Student: The target is a bacterial MmcQ/YjbR family DNA-binding protein: MDLERARRFALSLPEAAEAPHFNYTSFRVAGKIFATAPPEGTHLHVFVDEEQREAALAIEPGFLEKLHWGKQVLGLRVTLAKAKPKFVESLLRQAWARKAPKRLL

The starting nanobody, numbered sequentially, is: QVQLVESGGGSVQAGGSLRLSCAASGNIRGIAIFGWFRQAPGKEREGVAALDLNGGTTYYADSVKGRFTVSLDNAKNTVYLQMNSLKPEDTALYYCAAAVIHYYDGGNDFDFKNYWGQGTQVTVSA

The two are predicted to dock like this:
């Protein structure tokens, strides 16, 4: 899949918005980031929790890896060129749901 | 709380060089990204360079690639912007910024909070 498809899906989620985050593109709900994209357009960062991350890695290790930030693991790093679109869209929905206000759930 | 203090701005002729510094203090362990931003008169603020602390990767705006270099001195918690081959269009107020990981819900979730310096002026005369 490509970044534009991931972007369209992320922005289709209720009250999702796109904004700059340093040199990244960020996807937000209620001001909180649920995903980012590095500028090269080759990867997506999806901020799911540990349980969601480990389940996804067990199913699709071919295009998913842990997203490290220093010593911390913040979610999943997606290699878009290898990614199954509907699997990534499911991850984006899970990440969005973690940040969304309760009224949207 | 993170505090960012810029220094090293000033006036220089086109083709010259300046080095900006940004000293970080306070609760700095959660810093995920350092960034340099600039705002020229009548323009919106734009990103110039970033240092992603996930692996030390650097990013540059196309307008500054090959001329500007961002670096970090971990011992001093100071990020630098080396600006070479300066052009009049580089004239702007330059800001240091940091994205800080902020944990909440007992550590079960997090968000990024942005902290900004007050800015340092860079003026490049023709």
């Amino acid at each position: 899949m490509d970044l534009e498809r991931a972007r369209r899906f992320a922005l289709s989620l209720p009250e999702a918005a796109e904004a700059p985050h340093f040199n990244y593109t960020s996807f937000r709900v209620a001001g909180k980031i649920f995903a980012t994209a590095p500028p090269e357009g080759t990867h997506l960062h999806v901020f799911v929790d540990e349980e969601q991350r480990e389940a996804a890695l067990a199913i699709e290790p071919g295009f998913l890896e842990k997203l490290h930030w220093g010593k911390q693991v913040l979610g999943l790093r997606v290699t878009l060129a290898k990614a199954k679109p509907k699997f990534v869209e499911s991850l984006l929905r899970q990440a969005w749901a973690r940040k969304a206000p309760k009224r949207l759930l | 709380q993170v505090q960012l203090v810029e220094s090293g701005g000033g006036s220089v002729q086109a083709g010259g060089s300046l080095r900006l510094s940004c000293a970080a203090s306070g609760n700095i362990r959660g810093i995920a990204i350092f960034g340099w931003f600039r705002q020229a008169p009548g323009k919106e603020r734009e990103g110039v360079a970033a240092l992603d602390l996930n692996g030390g990767t650097t990013y540059y705006a196309d307008s500054v690639k090959g001329r500007f270099t961002v670096s970090l001195d971990n011992a001093k918690n100071t990020v630098y912007l080396q600006m070479n081959s300066l052009k009049p269009e580089d004239t702007a107020l330059y800001y240091c910024a940091a994205a800080v990981i902020h944990y909440y819900d007992g550590g079960n979730d997090f968000d990024f909070k942005n902290y900004w310096g007050q800015g340092t002026q860079v003026t490049v005369s023709a």

All structures and outcomes here come from predictions of the interface, not from measured affinities.

The first design has D52F and F110W. What happens?

Tutor: Asp52 in CDR2 hydrogen-bonds to the target's Tyr24 and Trp69; Phe110 in CDR3 rests against its Phe47 and Leu74. The predicted effect is strongly negative, with no reliable pose. Lost hydrogen bonds or crowding could be responsible.

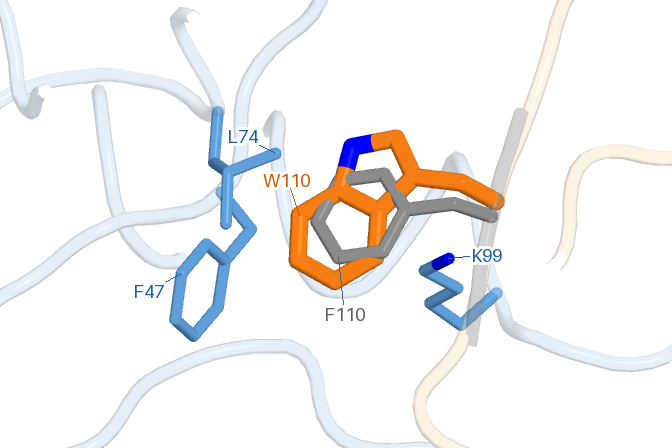
F110W beside target Phe47, Leu74 and Lys99, with the old side chain gray, the new orange and target residues blue. Throughout, dashed lines are the polar contacts of just the one model drawn; only those that persist from model to model count as bonds in the text.

Student: What about D52A with L53I?

Tutor: Besides Asp52, this replaces Leu53, which grazes the target's Trp69 and Gly70. The modelled interface deteriorates sharply, leaving the binder's placement uncertain. Alanine is small, so losing aspartate's hydrogen bonds seems likelier than crowding at 52.

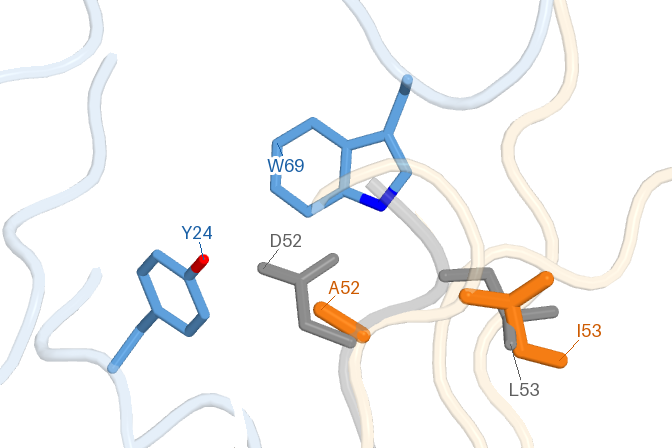
D52A and L53I laid onto the earlier pose, near target Tyr24 and Trp69.

Student: And D52R with N54R?

Tutor: Asn54 lies against the target's Trp69 and hydrogen-bonds to its His68 backbone. This design is predicted to bind far worse than the start, with no dependable pose. Two long, positive side chains may fit poorly where short polar ones sat.

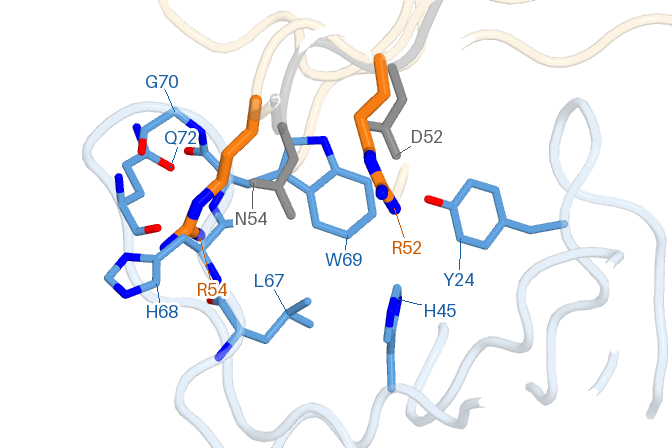
D52R and N54R laid onto the earlier pose, near target Tyr24, His68 and Trp69.

Student: How do Y103F and Y104P fare in CDR3?

Tutor: Tyr103 hydrogen-bonds to the target's Gln72, while Tyr104 only brushes its Lys32 and Lys99. The predicted effect is about neutral, so the start remains the running best. Phe103 still meets Gln72, Pro104 makes no lasting contact, and the binder's Ile101 reaches target Trp69. Neither hydroxyl seems essential.

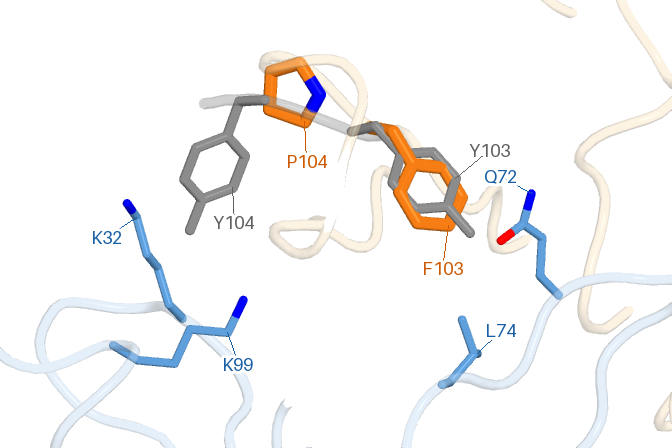
Y103F and Y104P with target Lys32, Gln72, Leu74 and Lys99.

Student: What do I101Y and N114L do?

Tutor: In CDR3, Ile101 sits against the target's Leu74, and Asn114 skims its His21 and Phe22. The pair is computed to be highly unfavorable, and no convincing pose emerges. Tyrosine may be too bulky at 101.

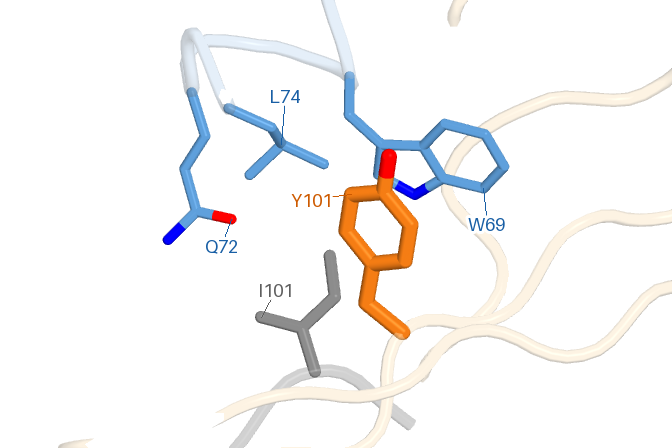
I101Y with target Trp69, Gln72 and Leu74.

Student: What about I101G with D111S?

Tutor: Asp111 touches the target's Lys32 and hydrogen-bonds to the backbone of target Ile33. The modelled interface deteriorates severely, without a trustworthy pose. Removing both a hydrophobic side chain and a charge beside lysine plausibly costs two anchors.

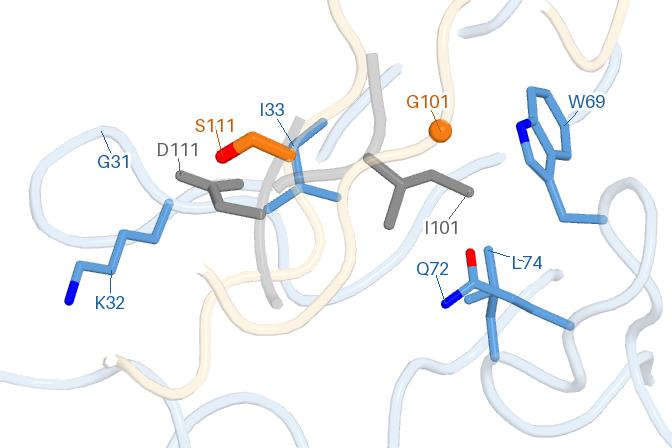
I101G and D111S with target Lys32, Ile33, Trp69 and Leu74.

Student: And I33Y with A99I?

Tutor: The binder's Ile33, in CDR1, nestles against target Phe22, Tyr24 and Trp69; its Ala99, in CDR3, also meets Phe22. Predicted binding is much worse, and the pose is unresolved. Both replacements are larger and may crowd Phe22.

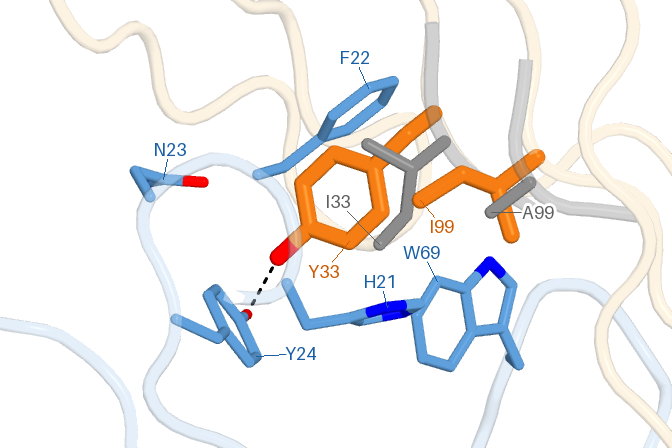
I33Y and A99I with target Phe22, Tyr24 and Trp69.

Student: How about L53A with I101Y?

Tutor: These replace the lightly engaged Leu53 and the isoleucine against target Leu74. The predicted effect is strongly negative, with no credible pose. Tyr101 has fared badly with different partners, which casts suspicion on it without isolating it.

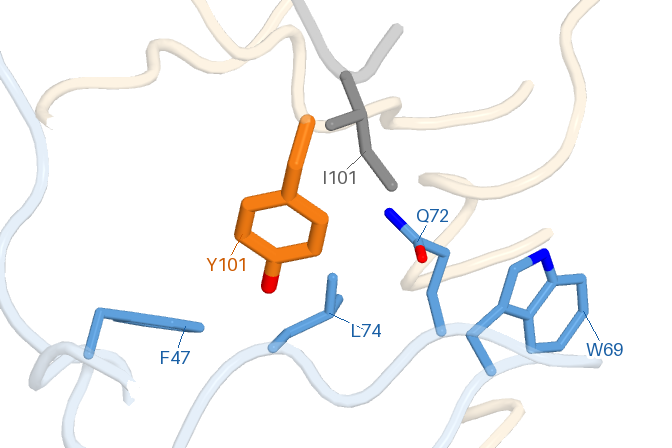
I101Y with target Phe47, Trp69, Gln72 and Leu74.

Student: What comes of N54S with Y103F?

Tutor: The old residues hydrogen-bond to the target's His68 backbone and Gln72, respectively. The modelled interface improves, and both mutations enter the running best. Those bonds disappear, but Ser54 stays against target Trp69, and Phe103 touches Gln72 and Leu74. The binder's Ile101 reaches Trp69, and its Asp111 forms a salt bridge with target Lys99. Hydrophobic packing may be tighter, though Y103F was neutral alongside Y104P, so the credit is uncertain.

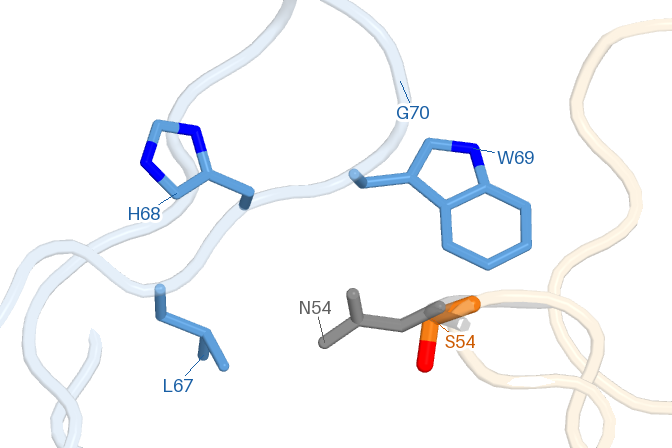
N54S with target Leu67, His68, Trp69 and Gly70.

Student: On that background, what do D52Y and A98V do?

Tutor: Asp52 hydrogen-bonds to the target's Tyr24; Ala98 hardly reaches its Phe22. The change is computed to be unfavorable. Tyr52 leans on target Asn23 and Tyr24 without the hydrogen bond, and Val98 remains marginal. The pose moves, separating binder Ile33 from Tyr24 and binder Ala50 from Asn23. A ring seems a poor substitute for aspartate here.

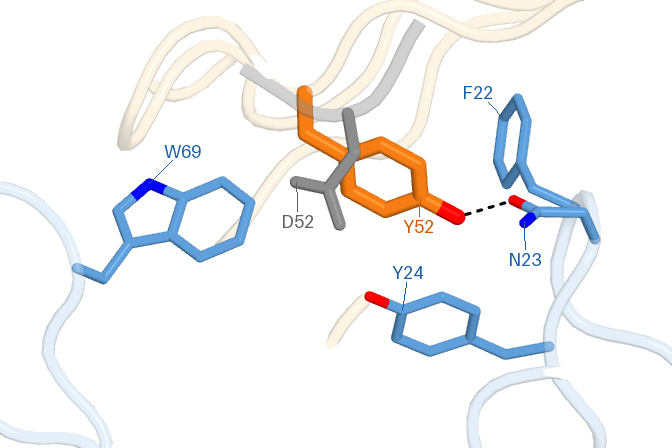
D52Y with target Phe22, Asn23, Tyr24 and Trp69.

Student: And G55F with N114D?

Tutor: Gly55 in CDR2 has no persistent target contact, and Asn114 only skims target His21 and Phe22. This design is predicted to bind far better and becomes the running best. Phe55 covers the target's His45 and Leu67, Asp114 hydrogen-bonds to its His21, and binder Tyr104 gains a hydrogen bond to target Lys99. The ring probably buries unused surface while the carboxylate suits histidine, but their contributions cannot be separated.

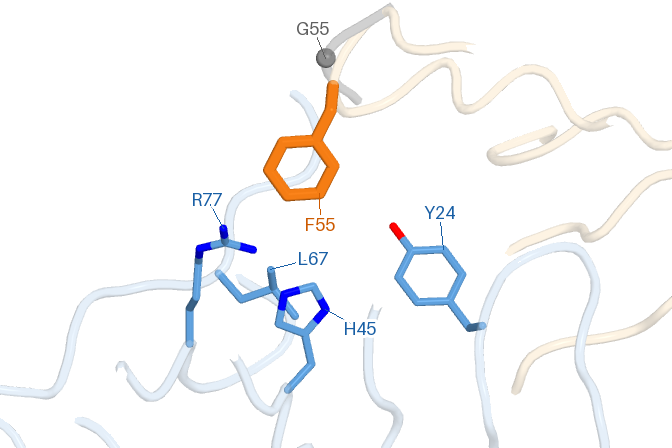
G55F with target Tyr24, His45, Leu67 and Arg77.

Student: What about F103V with D111E?

Tutor: Phe103 now spans the target's Trp69, Gln72 and Leu74, and Asp111 forms salt bridges with its Lys32 and Lys99. The predicted effect is negative. Val103 keeps only Gln72, and Glu111 scarcely meets either lysine. Tyr104 loses its hydrogen bond, though binder Phe112 gains Trp69. Valine is probably too short, and glutamate too long.

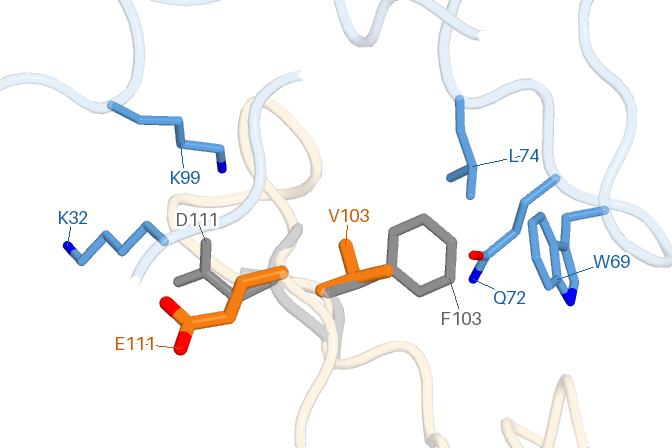
F103V and D111E with target Lys32, Trp69, Gln72, Leu74 and Lys99.

Student: How do F34Y and Y104I compare?

Tutor: Phe34 in CDR1 grazes the target's Phe22, and Tyr104 hydrogen-bonds to its Lys99. The modelled interface is essentially unchanged, and neither mutation is kept. Tyr34 stays peripheral and Ile104 has no stable contact, suggesting that the hydrogen bond matters little.

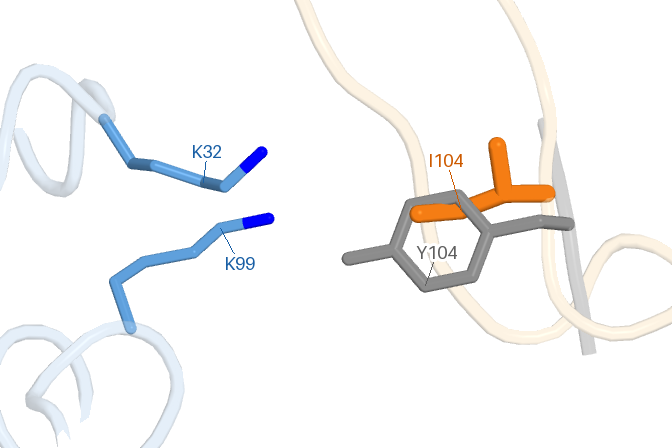
Y104I with target Lys32 and Lys99.

Student: And Y59N with A99D?

Tutor: Tyr59 in CDR2 lies against the target's Asn23 and Pro39, and Ala99 against its Phe22. The result is computed to be very unfavorable, with no settled pose. Burying a charge beside Phe22 could be costly, as could losing the tyrosine ring.

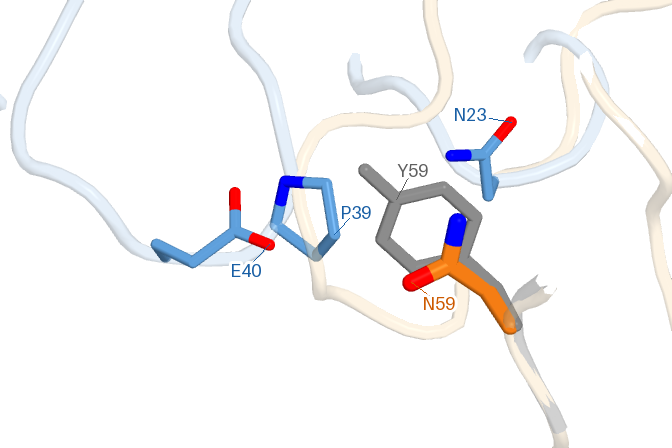
Y59N laid onto the earlier pose, near target Asn23, Pro39 and Glu40.

Student: What happens with I101G and F110E?

Tutor: Ile101 contacts the target's Trp69 and Leu74. Phe110 contacts its Phe47 and Leu74, with a backbone hydrogen bond to Lys99. The modelled interface deteriorates greatly. Both new residues make only glancing contact, the binder shifts, and its Asp109 loses a salt bridge to Lys99. New hydrogen bonds from Ser54 to the target backbone apparently cannot replace the hydrophobic packing.

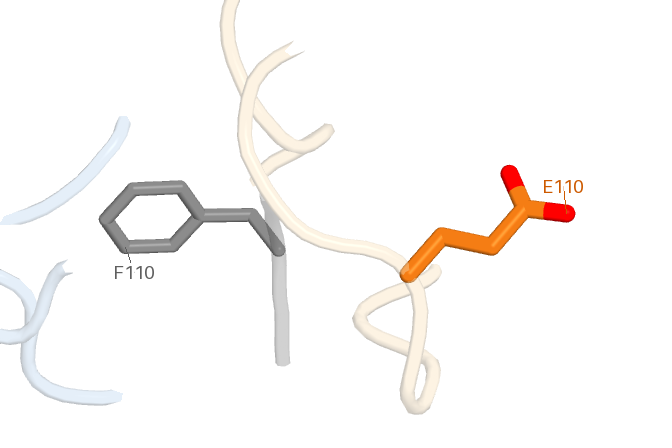
F110E, with the old binder laid onto the new pose and no target residue close enough to draw.

Student: And F103L with D114E?

Tutor: Phe103 covers target Trp69, Gln72 and Leu74, while Asp114 hydrogen-bonds to target His21. This design is predicted to bind much worse than the running best. Leu103 retains only Gln72, and Glu114 trades its hydrogen bond for contact with target Phe22. Binder Asp111 stops packing against target Lys32, though Ser54 bonds to the His68 backbone. Shape and reach seem to matter even in conservative mutations.

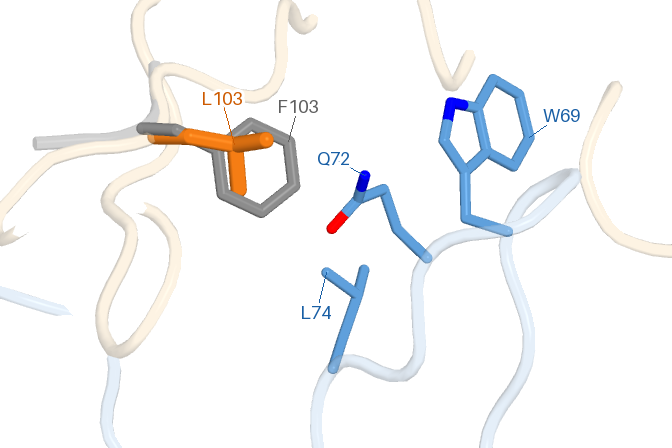
F103L with target Trp69, Gln72 and Leu74.

Student: Which design is best overall?

Tutor: The one carrying N54S, G55F, Y103F and N114D, predicted to bind far better than the start, with a confidently modelled interface: QVQLVESGGGSVQAGGSLRLSCAASGNIRGIAIFGWFRQAPGKEREGVAALDLSFGTTYYADSVKGRFTVSLDNAKNTVYLQMNSLKPEDTALYYCAAAVIHFYDGGNDFDFKDYWGQGTQVTVSA

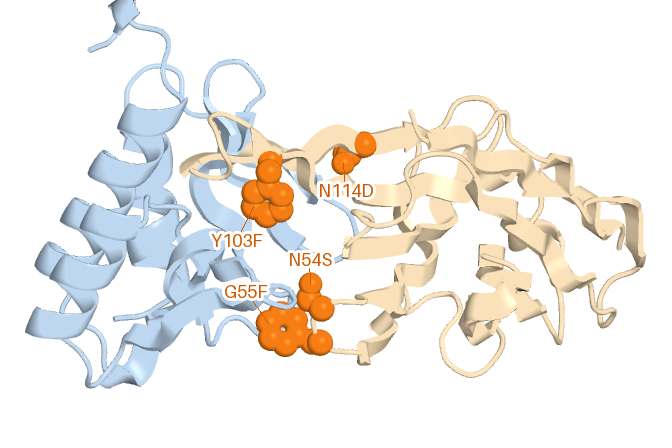
The final complex, with the target pale blue, the binder pale orange and side chains that differ from the start as orange spheres.

Student: What does this target want from a binder?

Tutor: The predictions favor fitted hydrophobic side chains: Ile33, Phe37, Ala97 and Ala99 around the target's Phe22; Ile101 and Phe103 on its Trp69 and Leu74; Phe110 and Phe112 on its Phe47; Phe55 on its His45 and Leu67; and Tyr59 on its Pro39.

They also favor short acidic side chains: Asp52 for target Tyr24, Asp114 for His21, and Asp109 and Asp111 for the basic patch of Lys32, Arg98 and Lys99. Serine suits binder position 54, while 104 appears tolerant.

Since the mutations come in pairs, individual preferences are inferences. The predictions argue against replacing Asp52, adding bulk or charge beside target Phe22, swapping Ile101 for glycine or tyrosine, removing the rings at 103 and 110, and lengthening Asp111 or Asp114 to glutamate.